The binder in this study covers a largely helical surface of chlorophyllide reductase from Devosia, where alanines and other nonpolar side chains lie beside a few charged ones. The target sequence shown may be just one domain of the enzyme. All structures and effects described here are computed, and none comes from a binding measurement.

Target: MSPALKPVLFAALLSLTPTLAVAQTASSTDTGMISIAQVFELAERADGDRGARMAVTAYLAALGETTRALLQQAEARGISPVRCNTDISLTKHSVLEALHAAAPDSARWSNTPATPIIVADMFDRAGCL

Starting binder, a 124-residue nanobody: QVQLVESGGGLVQAGGSLRLSCAASRRDDFFYYTAWFRQAPGKEREFVAKIRFTGRSTTYGDSVKGRFTISRDNAEYLVYLQMDSLKPEDTAVYYCAASKLYSTSDSTSAFEYWGQGTQVTVSS

A model of the two together, with the target as the first chain:
Amino acid sequence: MSPALKPVLFAALLSLTPTLAVAQTASSTDTGMISIAQVFELAERADGDRGARMAVTAYLAALGETTRALLQQAEARGISPVRCNTDISLTKHSVLEALHAAAPDSARWSNTPATPIIVADMFDRAGCL
Amino acid sequence: QVQLVESGGGLVQAGGSLRLSCAASRRDDFFYYTAWFRQAPGKEREFVAKIRFTGRSTTYGDSVKGRFTISRDNAEYLVYLQMDSLKPEDTAVYYCAASKLYSTSDSTSAFEYWGQGTQVTVSS
């Protein structure tokens, strides 16, 4: 009497159920750029999540440092695309303020690139022409 | 493909006002600058005004400074040109233009995207 193996195997091994609901994580834009939604999510999580805090800090530091380094090289060669009244700078606060101002409609956050907005805000606040 | 569409042109008496609007078709790109140019018959295209996407930096051509105001509505993704104290010499086709480049130039070569233009006629 060995008929039991077939029904047990058929019932027990069907993991055809979809994976459980995935925690919603902000995605990059359709072109693979860091989205406004990703920056807001990281900033929101940063107080309680060391990984998120390190990620947003590294992103903003790299943005500011790279922009400043490129401008310094361009100025030294007389080819700077802009002329500024003060040094460029950014803070977490100025970044979030700029992103909210540029895209007040949250429906657009997941497919709007954050980096170009932050760079333009740095130039605007520094009085670049 | 990005397209710019102007609206609000027409016929107006000298001393009157018009407001032009510029709308972009949607992609997830954004423009650092949006500008207005104008072209009167037999003349080259003339810079009128430009605005940075933040709304905080504006530049005007000398002939319109103090009479024209460029502004934007980021929630609706529109750029406006308010034209006050209109003169017959303001008669032209007005073009919306936009750029994804960091450029301080006011020349037409600084702008990659252009609308079809809208006619503004100011009668005396």

Residues are numbered sequentially along each chain, with no antibody scheme. At the start, the nanobody's CDR1 lies by target P116 and I117, CDR2 faces the acidic D121 and D124, and CDR3 reaches F123 and L129. Each variant is made from the best design so far, called the parent, and compared with it. Mutations always refer to the binder.

F30->D, in CDR1, is predicted to be damaging. The parent's phenylalanine rests against target P116 and I117, whereas the aspartate variant has no reliable pose. A short, charged side chain is probably a poor substitute for a ring on this nonpolar patch, and F30 stays.

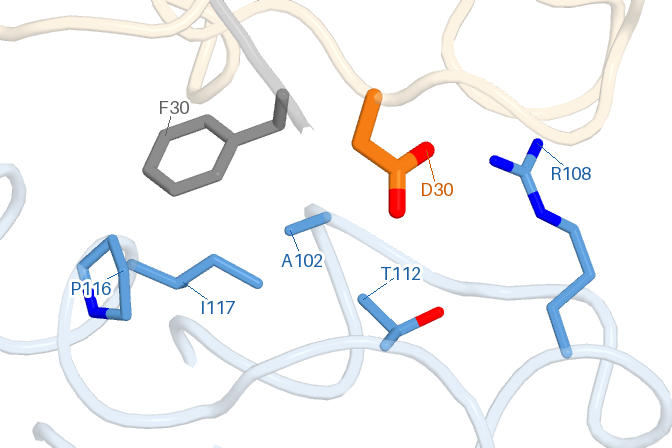
F30->D near target P116 and I117, with the old side chain in gray, the new one in orange and target residues in blue. Only one of the repeated predictions is pictured each time, with dashes for its possible hydrogen bonds; a bond that most other predictions lack is treated as absent in the text.

Together, R56->I and S57->T in CDR2 are predicted to destabilize the complex. In the parent, R56 forms salt bridges with target D121 and D124, while S57 only grazes D124. The variant cannot be placed with confidence. Losing the positive charge is a plausible cause, but the two effects cannot be separated, and both mutations are dropped.

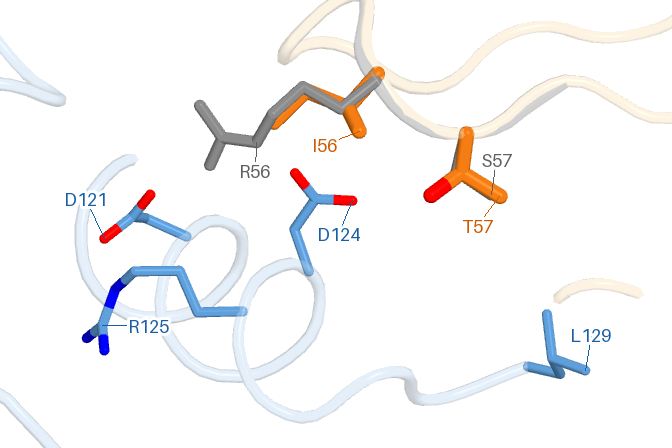
R56->I and S57->T near target D121, D124 and R125, with the variant laid onto the parent's pose.

R56->Y on its own is predicted to be damaging, again leaving the pose uncertain. Tyrosine is large and can donate a hydrogen bond, but it cannot form arginine's salt bridges. This suggests that charge matters opposite the two target aspartates, and R56 is retained.

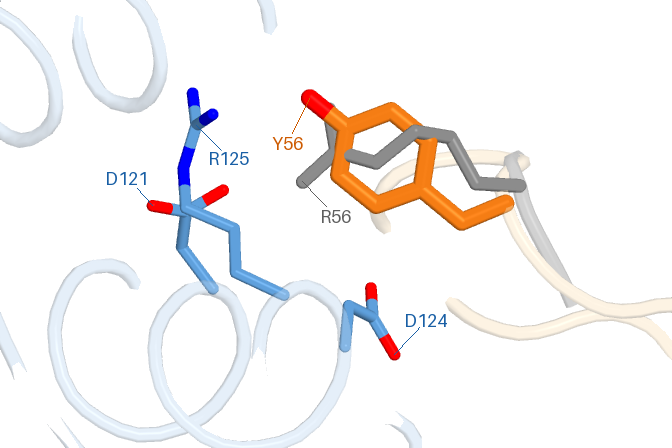
R56->Y beside target D121, D124 and R125.

In CDR3, L101->R is predicted to destabilize the complex. The leucine has no consistent contact with the target, yet the arginine variant lacks a dependable pose. The contacts do not explain this result, and the parent stands.

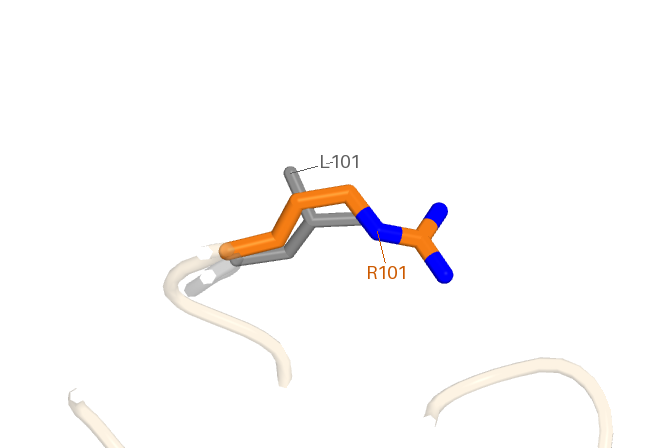
L101->R laid onto the parent's pose, with no target residue near enough to draw.

At the neighboring position, Y102->H is predicted to be damaging. The tyrosine leans on target F123, and with histidine no clear binding arrangement emerges. The smaller, more polar ring may cover this hydrophobic spot less well, so Y102 remains.

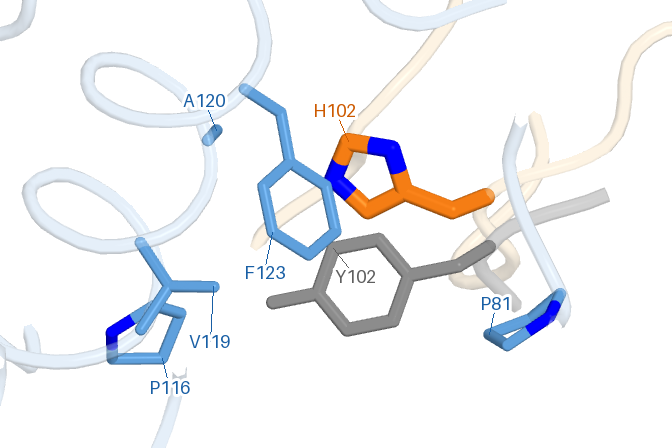
Y102->H among target P116, V119, A120 and F123.

The CDR1 mutation D28->F is predicted to destabilize the complex. The aspartate sits against target N111 and hydrogen-bonds to it, a bond that a phenylalanine side chain cannot make. That loss may be why the variant has no trustworthy pose. D28 is kept.

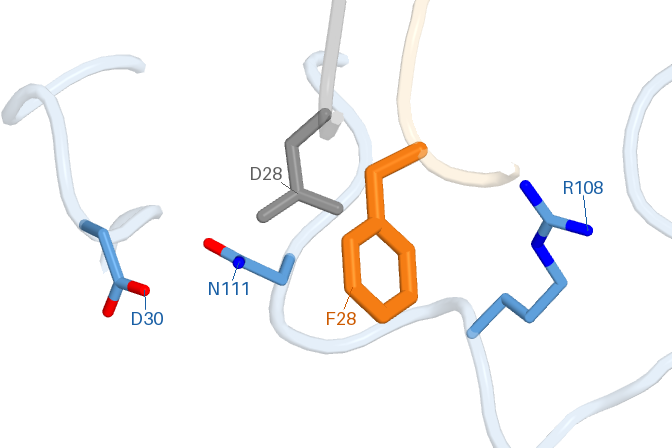
D28->F near target D30, R108 and N111, laid onto the parent's pose.

Combining F30->L with Y102->H is predicted to be damaging. The mutations replace the rings that touch target P116, I117 and F123, and the resulting pose is uncertain. Since Y102->H is already unfavorable alone, this says little about leucine at position 30. Neither is adopted.

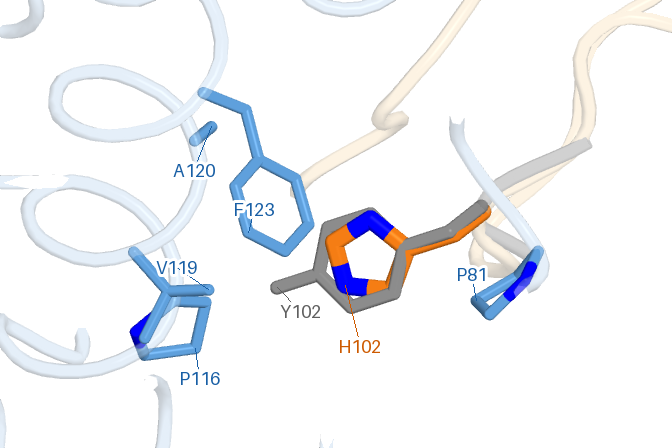
Y102->H near target P116, V119, A120 and F123, laid onto the parent's pose.

F53->L, in CDR2, is predicted to stabilize the complex. Phenylalanine contacts target A102, I117 and A120; leucine keeps the latter two and trades A102 for P116. Other binder residues gain contacts as well: F30 with target M33, R52 with A120 and T54 with D121. A smaller hydrophobic side chain seems to let its neighbors settle against the target. This variant becomes the parent.

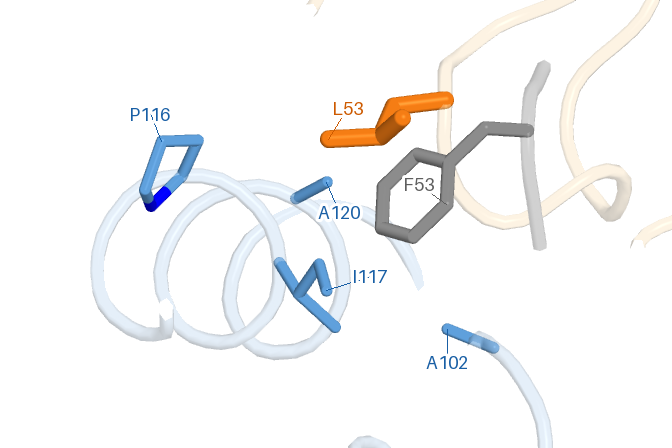
F53->L among target A102, P116, I117 and A120.

S57->P is predicted to be tolerated, with no clear gain or loss. Serine only brushes target D124 and C128, and proline makes no lasting contact. The pose shifts, giving salt bridges from binder R27 to target D30 and from binder D73 to target R108, while R52 loses its contacts with A120 and the C128 backbone. These changes may roughly cancel, and the parent keeps S57.

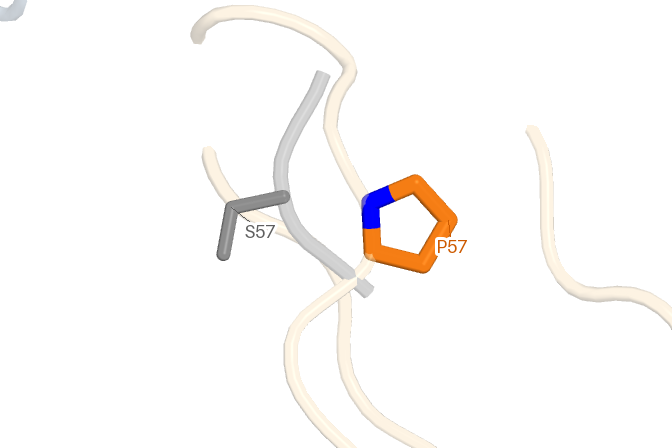
S57->P with the old binder laid onto the new pose and no target residue within drawing range.

The pair L53->F and Y102->F is predicted to be damaging. Position 53 returns to target A102, and the F30 contact with M33 and the R52 contact with A120 disappear. In this parent, Y102 touches target P81, V82, A120 and F123 and hydrogen-bonds to the A120 backbone; phenylalanine, lacking the hydroxyl, touches only V119 and F123. Either mutation could be responsible, and neither is kept.

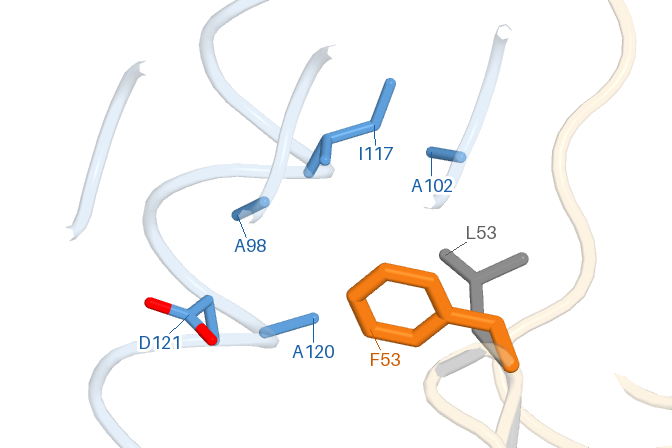
L53->F near target A102, I117 and A120, with the old binder laid onto the new pose.

Introducing R52->N and L53->Y in CDR2 is predicted to destabilize the complex. Arginine lies against target A120, forms a salt bridge with D124 and bonds to the C128 backbone, whereas the shorter asparagine manages only a hydrogen bond to D124. Tyrosine adds a bond to the D121 backbone, but binder T54 no longer rests on A120 and D121. Lost reach at 52 and added bulk at 53 may both contribute. The parent is unchanged.

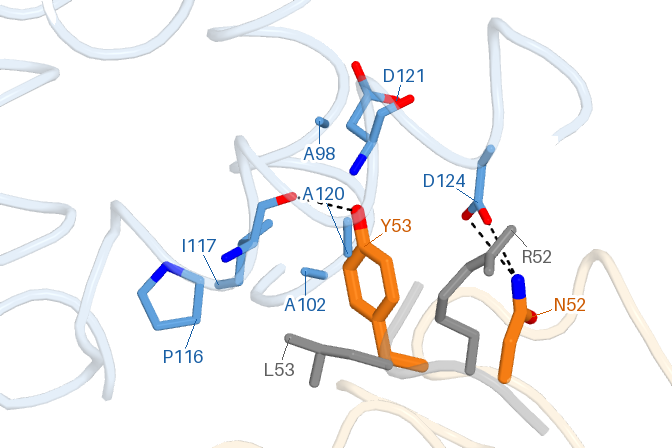
R52->N and L53->Y beside target A102, I117, A120, D121 and D124.

F30->Y is predicted to be damaging. The ring still meets target M33 and P116 but loses P113, and binder R52 leaves A120, although T54 gains packing against D124. The added hydroxyl finds no hydrogen-bond partner on the target and may disturb the fit in this pose. The parent keeps its phenylalanine.

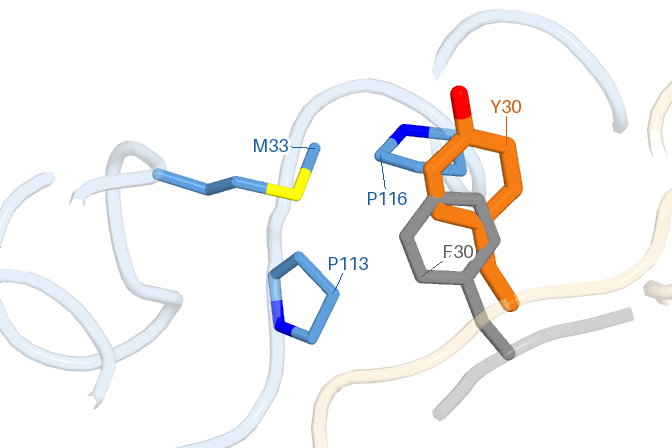
F30->Y beside target M33, P113 and P116.

T54->I, in CDR2, is predicted to be severely damaging. Threonine fits against target A120 and D121 and hydrogen-bonds to D124, while the isoleucine variant has no credible pose. Isoleucine is also branched but is larger and has no hydroxyl, which probably suits this close approach to two carboxylates poorly. T54 stays.

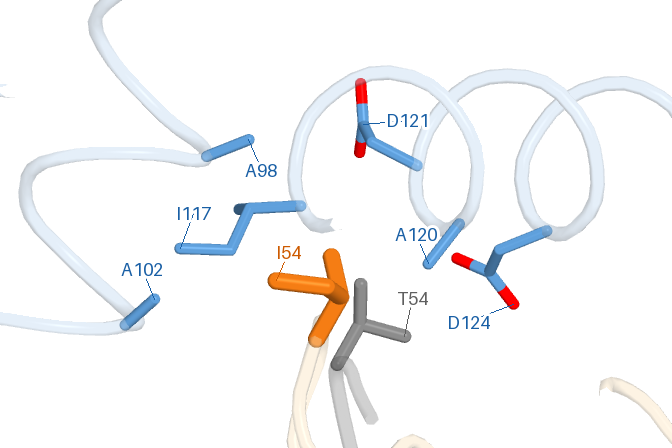
T54->I near target A120, D121 and D124.

F30->Y together with R52->M is predicted to be highly advantageous. Methionine gives up arginine's salt bridge to target D124 and its bond to the C128 backbone, and instead lies along A120, D121 and D124. The pose shifts: Y30 moves to target T112, and L53 leaves P116, I117 and A120 for A102. Binder Y32 now reaches I117, and Y33 hydrogen-bonds to D124.

A long, flexible, neutral side chain at 52 may let the binder reseat on the helix while other residues satisfy D124. Because F30->Y alone is unfavorable in the same parent, the gain appears to need R52->M, though methionine is not tested alone and the two may cooperate. Both pass into the new parent.

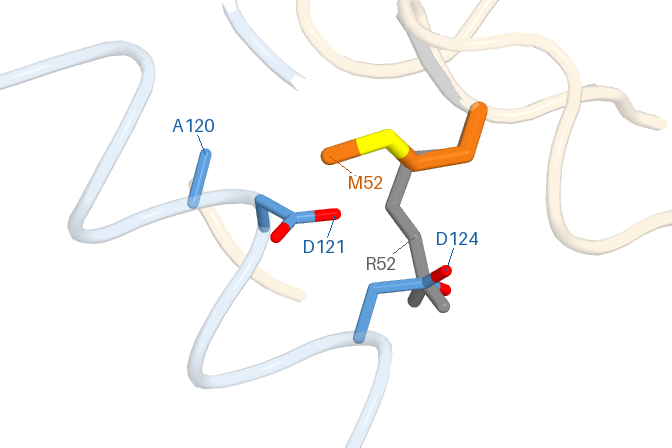
R52->M against target A120, D121 and D124, with the old binder laid onto the new pose.

S57->R is predicted to destabilize the complex greatly. In the new pose, serine hydrogen-bonds to target D124. Arginine forms a salt bridge there and bonds to the backbone, but binder Y33 loses its bond to D124, Y32 loses I117 and Y102 loses P116. The long side chain apparently gains its local contacts at the expense of the wider interface, so serine is retained.

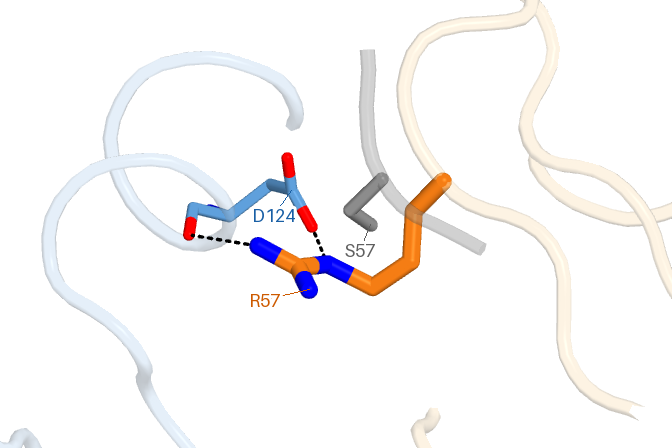
S57->R next to target D124.

In this parent, L53->F is predicted to be strongly damaging. Leucine touches only target A102, while phenylalanine also extends to I117 and A120. However, binder Y32 loses I117, N74 loses its packing on target A102, and S103 loses L129. The ring probably competes with its neighbors for space, consistent with the earlier variants at this position. L53 stays.

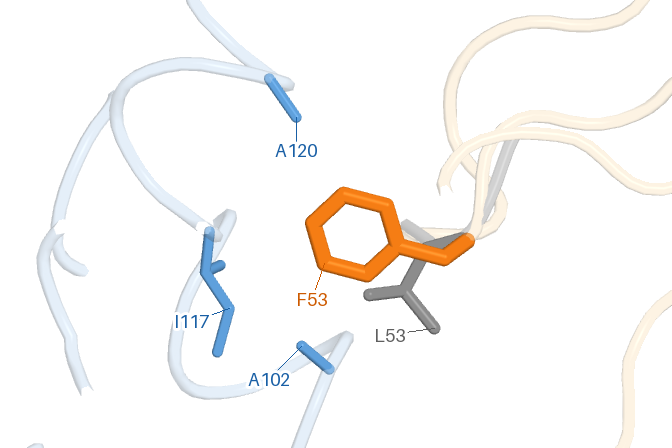
L53->F among target A102, I117 and A120.

Y32->R, in CDR1, is predicted to destabilize the complex. Tyrosine spans target P116, I117 and A120, and arginine keeps only A120. A flexible, charged side chain seems unable to replace a flat ring on this nonpolar surface, and the mutation is discarded.

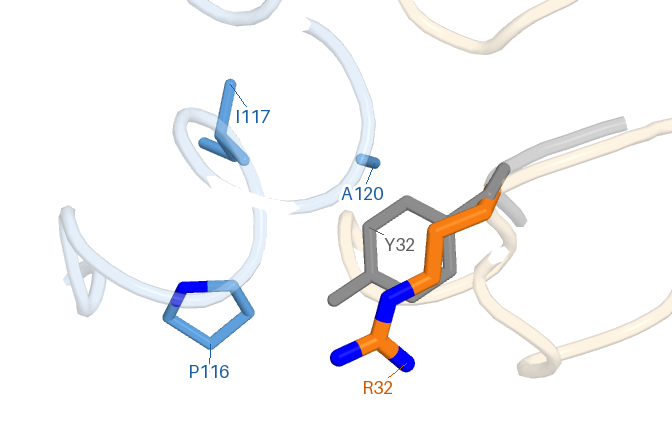
Y32->R beside target P116, I117 and A120.

The best design overall carries F30->Y, R52->M and F53->L. It is predicted to form a much more favorable complex than the starting nanobody, and its interface is modelled with confidence.

Final sequence: QVQLVESGGGLVQAGGSLRLSCAASRRDDYFYYTAWFRQAPGKEREFVAKIMLTGRSTTYGDSVKGRFTISRDNAEYLVYLQMDSLKPEDTAVYYCAASKLYSTSDSTSAFEYWGQGTQVTVSS

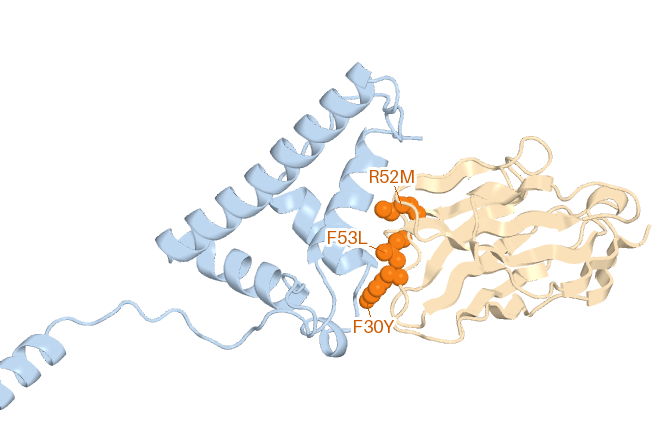
The whole final complex, with the target in pale blue, the binder in pale orange and the side chains that differ from the start as orange spheres.

On this target, the predictions favor aromatic cover for the nonpolar helical face, with binder Y32 over P116, I117 and A120, and Y102 over P116, V119, A120 and F123. In CDR2 they favor a long, neutral methionine at 52, at least alongside Y30, and leucine rather than a ring at 53. Target D124 is best met by a salt bridge from R56 and hydrogen bonds from Y33 and S57, with a small, polar threonine nearby at 54. Framework residues N74 and Y77, never varied here, add hydrogen bonds to the target A101 backbone and R108.

The predictions argue against placing charge on the nonpolar patch, removing the charge at 56, or adding bulk at 53, 54 or 57. They also caution against judging a side chain by its own contacts, since a new salt bridge or broader packing can cost its neighbors more than it brings.